The target is a putative Zn-dependent protease with an MMP-like domain, from Microbacteriaceae.

Target sequence: MSLELSPEEFEEIVADELDELPEEMVEGLDNVVFVTEDRPEDGSLDLLGLYDGVALTERGQYGFGELPDRIVLYREPLLAIAADLDELRDEIHVTLVHEIAHFYGIDDDQLHELGWA

Starting minibinder sequence: MSEEEFERMKRGASSITDEALDRYLADPSLEKQLMKVLVVLYLGAPPSFLEEAHKIAVEKMRERGIPEYLIEELEEEYEEAKEFFEEGERRR

The predicted pose of the binder on its target:
Amino acid sequence: MSLELSPEEFEEIVADELDELPEEMVEGLDNVVFVTEDRPEDGSLDLLGLYDGVALTERGQYGFGELPDRIVLYREPLLAIAADLDELRDEIHVTLVHEIAHFYGIDDDQLHELGWA
Amino acid sequence: MSEEEFERMKRGASSITDEALDRYLADPSLEKQLMKVLVVLYLGAPPSFLEEAHKIAVEKMRERGIPEYLIEELEEEYEEAKEFFEEGERRR
């Protein structure tokens, strides 16, 4: 129930899961950074990840000097739902694919139909 | 995979493909975005659904009159996706 990881340990696991994703899925990301944070700003434990940016299909003008989009994984929410490390890795994987899909303009209903969410 | 899950996945793949094609047809400069969405569809799908996802994508591209060179590029991406999943299986 109470899986405990330091922010640094969590970040390492997220990096490992990113490395396991198909290269083409990650290579298509333009000007996107992956970060980990302890919690959403409102303190919710219901939000596992966030895509903060403009989807590829809606991209207007990303010029020189523009701040990158962010894909965020939240440590405390993910630890709250995972019973052990194996389940945590699975939930991180699902969360990563889910947020990456938003970059590509795939919405939540489409992800549900594909079984990705 | 159950027949119900398979049919649901076909609807999802169809919806994603139709939307991506609609956007490309409205703005052909989005050629790269179209291809990237379809590649993500292939790589996010279970390996057992990959062939069906590809059939759906190619069928829709031909129905919409998408230039053949794009369909050929998608065939290359499909072959790469197959190799990715086959390579993963061998490493396990």

All structures and effects on binding described here are computed, and none is measured.

What does G88R do to the starting design? The binder's G88 lies in helix 4, and its contacts are unknown because the model cannot place this design reliably on the target. The substitution brings a large predicted gain, and the variant becomes the template, the best design so far and the basis for the next round. R88 forms salt bridges with the target's E17, E20 and D90, hydrogen-bonds to the backbone of R89 and rests against H93. A long, positive side chain that reaches into this acidic cluster probably anchors the binder.

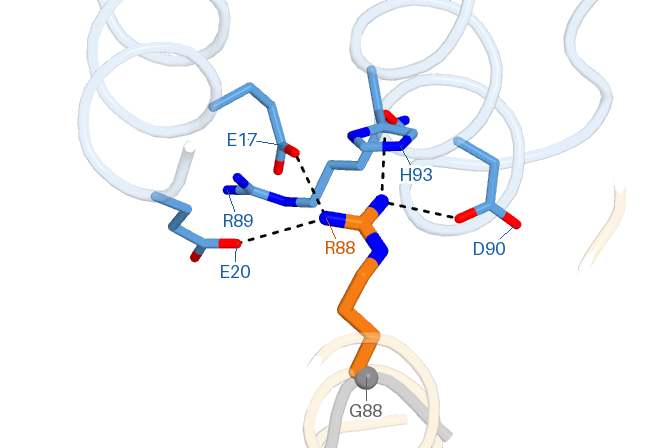
G88R with target E17, E20, R89, D90 and H93, the old binder laid onto the new pose (old side chain gray, new one orange, target residues blue). Here and below, any dashes link polar atoms that lie close in one sampled model; some don't hold up in repeat predictions, and the text doesn't count them.

How does V40N fare? In binder helix 2, V40 nestles among the target's M25, A101, Y104 and W116. The variant ranks far lower than the template, so valine stays. N40 keeps most of these neighbors and hydrogen-bonds to the backbone of target V97, but loses W116. The new bond probably cannot repay the cost of burying a polar amide in a hydrophobic pocket.

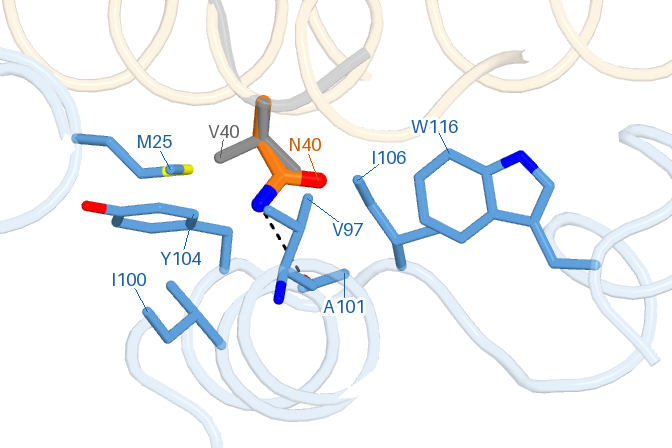
V40N with target M25, V97, I100, A101, Y104, I106 and W116.

What happens with R91K? The binder's R91, in helix 4, makes a salt bridge with target E20. Predicted binding is about the same, and the template keeps its arginine. Lysine makes the same bridge, which suggests that either positive side chain serves here.

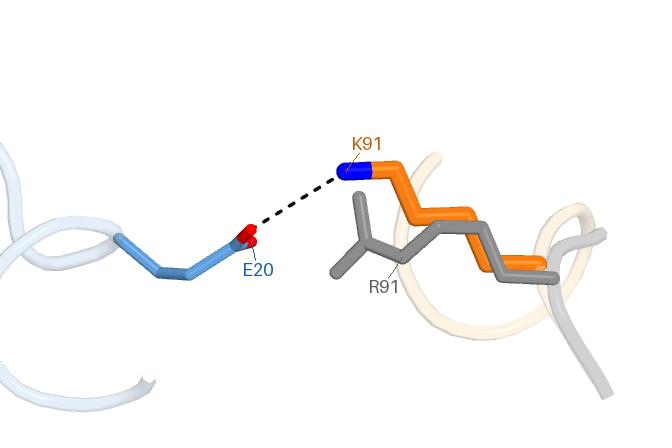
R91K with target E20.

What is the effect of L43G+R88N? L43, in binder helix 2, touches target P22 and M25 and hydrogen-bonds through its backbone to H93, while the binder's R88 engages the acidic cluster. This variant is far less likely to bind, by the model, and is set aside. It has no dependable placement from which to read new contacts. Losing both a hydrophobic side chain and the charged anchor is a plausible cause, though the round cannot divide the blame.

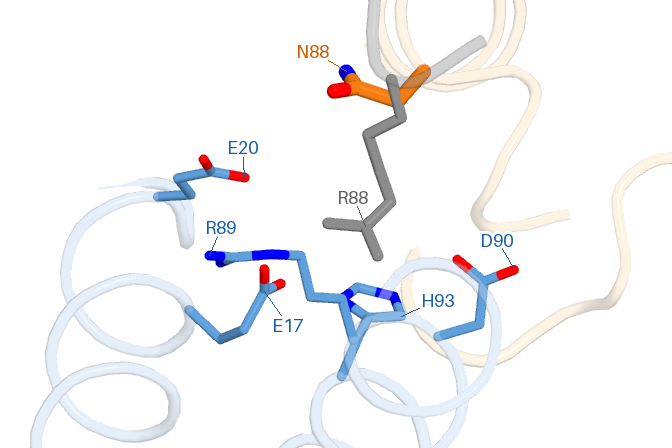
R88N with target E17, E20, R89, D90 and H93, the variant laid onto the earlier design's pose.

Where does G12Y rank? G12, in binder helix 1, only grazes the target's Q110, E113 and L114. The variant scores far below the template, and glycine is retained. Y12 does lie against E113 and L114, but other helix 1 contacts disappear: binder R8 with target E113, I16 with target I106, and R23 with target T57. The bulky ring seems to wedge the helix away from a surface that glycine lets it approach.

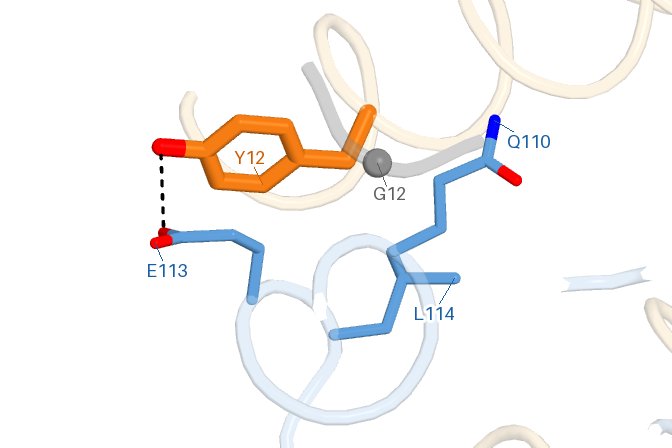
G12Y with target Q110, E113 and L114.

What comes of I16L? Also in binder helix 1, I16 touches target I106, Q110 and L114. The two designs rank about level, so isoleucine stays. L16 keeps only I106, while binder S15 loses its hydrogen bond to target Q110 and binder R23 parts from target T57. These contacts apparently carry little weight.

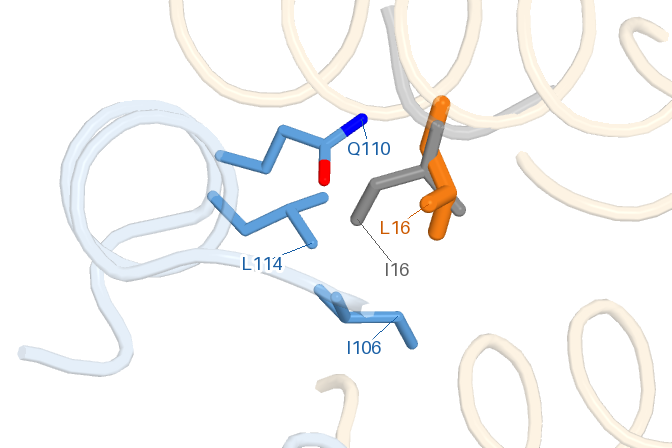
I16L with target I106, Q110 and L114.

How does the model respond to G44A? G44, at the end of binder helix 2, hydrogen-bonds through its backbone to target W116. The substitution is predicted to boost binding and joins the template. A44 packs against W116, and neighboring binder L43 now reaches target V97, although binder R92 loses touch with target D86. The methyl group may fill a small hydrophobic gap, and alanine also favors a helix more than glycine does.

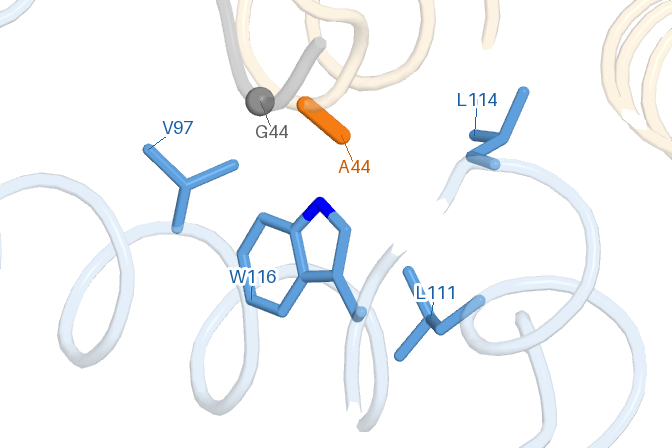
G44A with target V97, L111, L114 and W116.

What does R11H+R88N do? In binder helix 1, R11 forms a salt bridge with target E113, and in helix 4, R88 pairs with target E17, E20 and D90 and touches H93. The result is a large predicted loss, so both arginines remain. H11 still contacts E113 and hydrogen-bonds to it, but N88 finds no lasting partner. Binder L43 and F84 also lose target V97 and E20, respectively, and binder E80 comes near the like-charged target E24. Given the first round, the missing R88 bridges are the likeliest cause, although R88N is not tested alone.

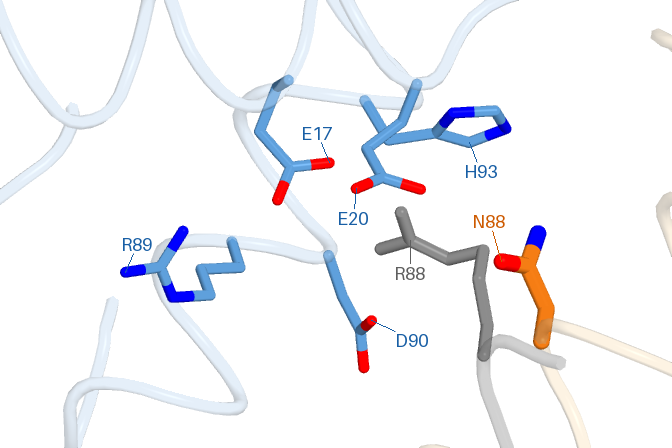
R88N with target E17, E20, R89, D90 and H93.

How does M9K compare with the template? M9, in binder helix 1, leans on target L114 and shares a backbone-to-backbone hydrogen bond with E113. The variant ranks higher and becomes the new template. K9 still touches L114 and hydrogen-bonds to the backbone of target L114, G115 and A117. Elsewhere, binder A45 and P46 gain contacts with target W116, and binder V39 with target P22. A polar tip probably suits the exposed backbone at the end of the target chain better than methionine, whose side chain cannot donate hydrogen bonds.

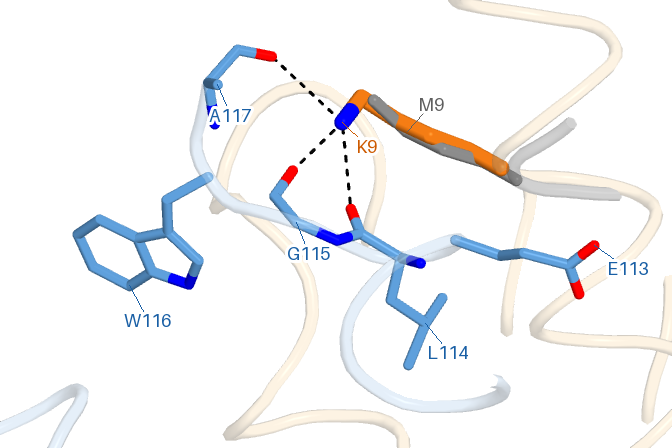
M9K with target E113, L114, G115, W116 and A117.

What follows from K36A+L43Y, both in binder helix 2? K36 touches target E24 and Y104 and hydrogen-bonds to the E24 backbone, while L43 sits against target P22, M25, H93 and V97. Together the substitutions make the design more likely to bind, by the model, and both are carried forward. A36 keeps only Y104, and binder V37 shifts from target I106 to Y104. Y43 has the same partners as leucine, including the bond from its backbone to H93. The ring may fill this patch more fully, or alanine may fit better beside Y104, but neither substitution can be credited separately.

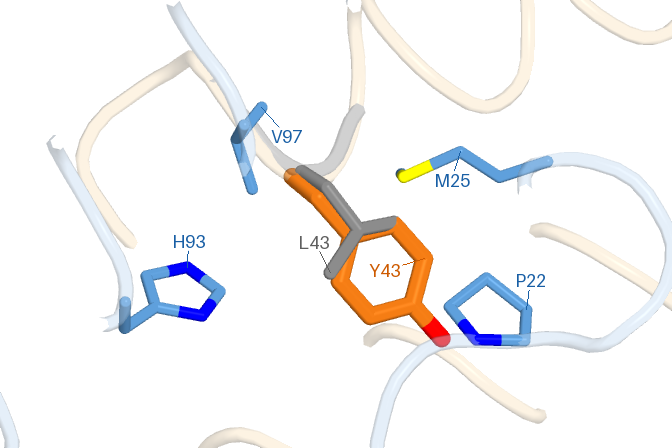
L43Y with target P22, M25, H93 and V97.

What happens with K9H? In the current template, binder K9 touches target L114 and hydrogen-bonds to its backbone. The ranking hardly moves, and lysine stays. H9 hydrogen-bonds to the backbone of target E113 and L114 and rests on L114 and G115, while binder R11, Y43 and R88 each give up a contact. Histidine appears able to stand in as a hydrogen-bond donor.

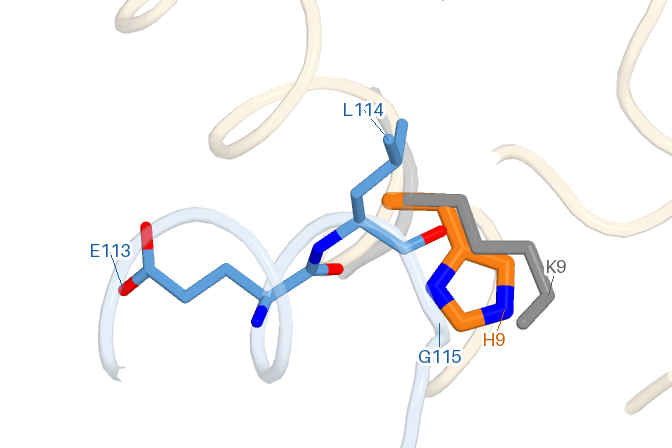
K9H with target E113, L114 and G115.

How does R92W fare? R92, just beyond helix 4 at the binder's C terminus, forms a salt bridge with target D90. There is no clear predicted gain or loss, so the template is unchanged. W92 lies against target D86 and D90. Either this packing offsets the lost bridge, or the terminal position contributes little.

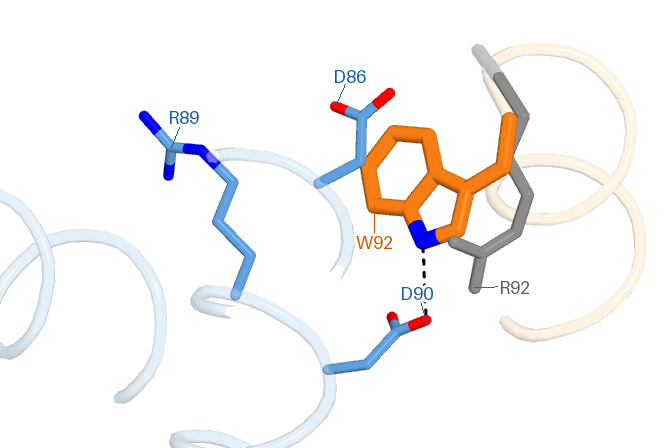
R92W with target D86, R89 and D90.

What is the effect of R8H? R8, in binder helix 1, lies along target E113 and hydrogen-bonds to its backbone. The variant scores about level with the template and is not adopted. H8 scarcely reaches E113, so the arginine's contacts are probably dispensable.

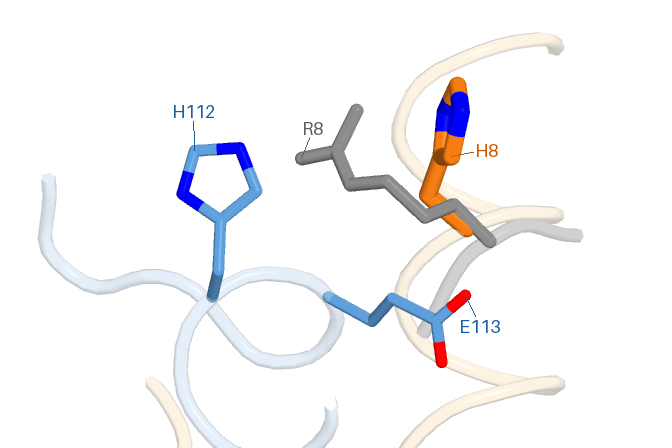
R8H with target H112 and E113.

Where does A45I+F49E rank? The binder's A45, in the loop after helix 2, and F49, in helix 3, both touch target L114. The pair ranks about the same as the template, and neither substitution is kept. I45 stays against L114, E49 merely brushes it, and binder K9 loses its bond to the L114 backbone. This edge of the interface may be tolerant, or the larger isoleucine may make up for the lost ring.

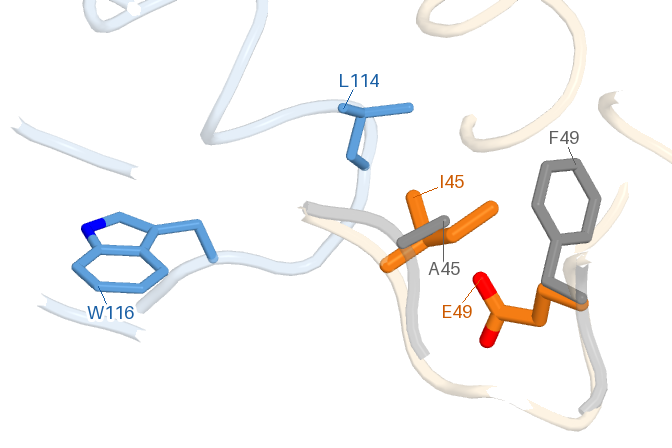
A45I+F49E with target L114 and W116.

What does K9N do? Binder K9, as before, contacts target L114 and bonds to its backbone. The variant is about as likely to bind, by the model, and the template stands. N9 touches L114, hydrogen-bonds to the backbone of target G115 and makes a backbone-to-backbone bond with E113, while binder R11, Y43 and R88 lose the same contacts as with K9H. Since neutral asparagine matches lysine, hydrogen bonding probably matters more here than charge.

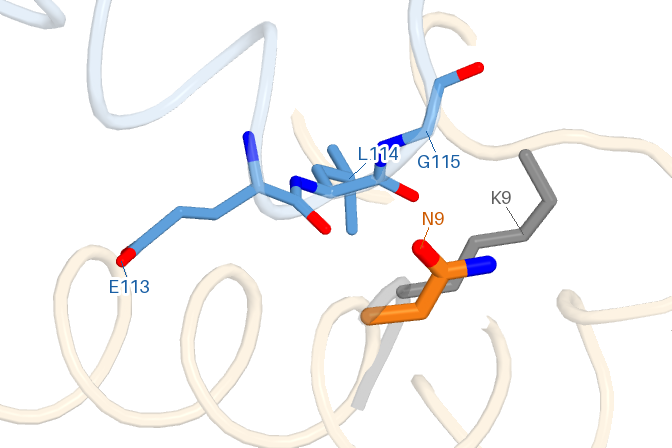
K9N with target E113, L114 and G115.

What comes of K9H+S15E? In binder helix 1, K9 bonds to the backbone of target L114, and S15 hydrogen-bonds to target Q110. Predicted binding is essentially unchanged, so neither is carried forward. H9 again bonds to the backbone of target E113 and L114. E15 touches Q110 without the hydrogen bond and sits close to the negative E113. Any repulsion seems small, perhaps because water screens the charges.

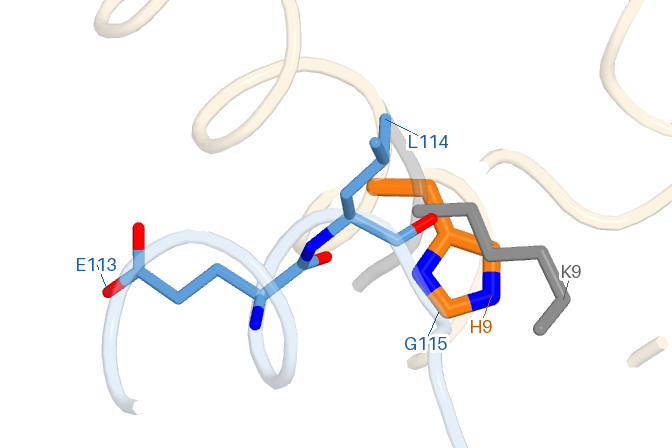
K9H with target E113, L114 and G115.

How does the model respond to V39K? V39, in binder helix 2, fits against target P22, E24 and M25. The substitution is predicted to diminish binding sharply, and valine remains. K39 gains a salt bridge with E24 but gives up the packing with P22 and M25. Binder R11 also loses its bridge to target E113, and binder E77 its contact with target E24. The charge pair is probably a poor exchange for a close hydrophobic fit.

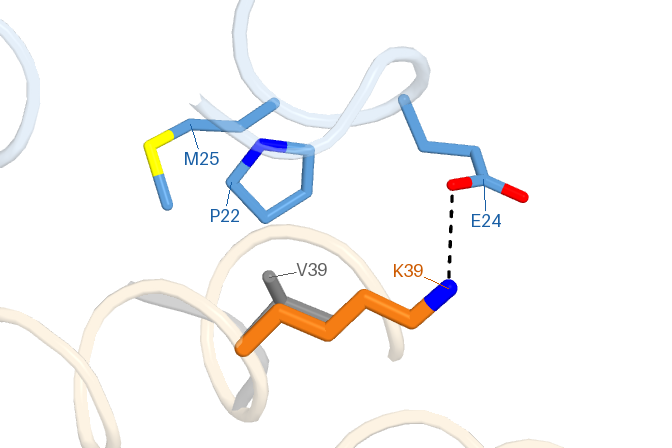
V39K with target P22, E24 and M25.

How does S15T compare with the template? S15, in binder helix 1, hydrogen-bonds to target Q110. The two designs score about alike, and serine stays. T15 touches Q110 without that bond, and binder F49 loses contact with target L114. As the round with S15E also suggests, the hydrogen bond seems optional.

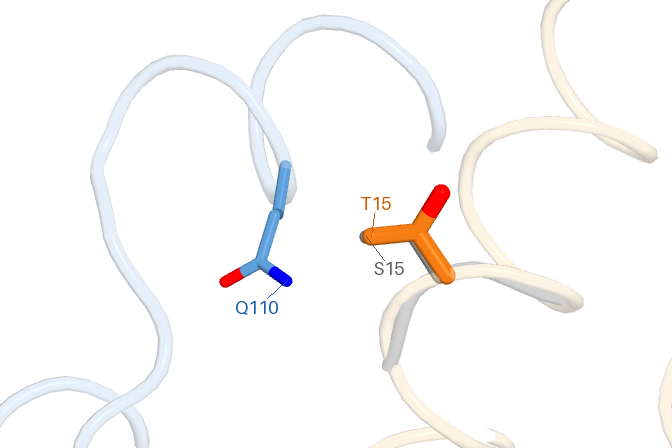
S15T with target Q110.

The best design overall carries M9K+K36A+L43Y+G44A+G88R. It ranks far higher than the starting design and has a confidently predicted interface.

Its sequence is: MSEEEFERKKRGASSITDEALDRYLADPSLEKQLMAVLVVLYYAAPPSFLEEAHKIAVEKMRERGIPEYLIEELEEEYEEAKEFFEERERRR

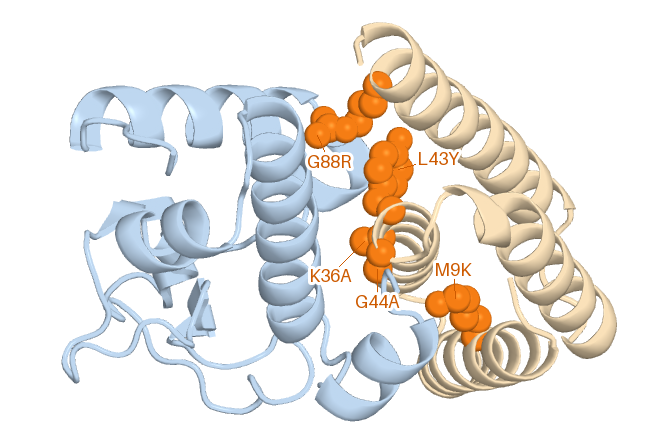
The whole final complex, with the target pale blue, the binder pale orange and the side chains that differ from the start as orange spheres.

Against this target, the predictions favor a charged anchor beside a hydrophobic helix. The anchor is an arginine at binder position 88, reaching target E17, E20 and D90. On binder helix 2, V39 and V40 supply compact nonpolar side chains for the surface around target P22, M25, A101 and Y104. Alanine is preferred to glycine at binder position 44, beside target W116, and binder A36 and Y43 are favored as a pair. At binder position 9, lysine, histidine and asparagine do about equally well, each able to hydrogen-bond to the backbone near the target's C terminus.

Binder positions 8, 15, 16, 45, 49, 91 and 92 tolerate the substitutions tried, with no clear predicted benefit. The predictions argue against a bulky residue at binder position 12, against combinations that remove R88, and against polar or charged replacements for V39 and V40, even when these offer a new hydrogen bond or salt bridge.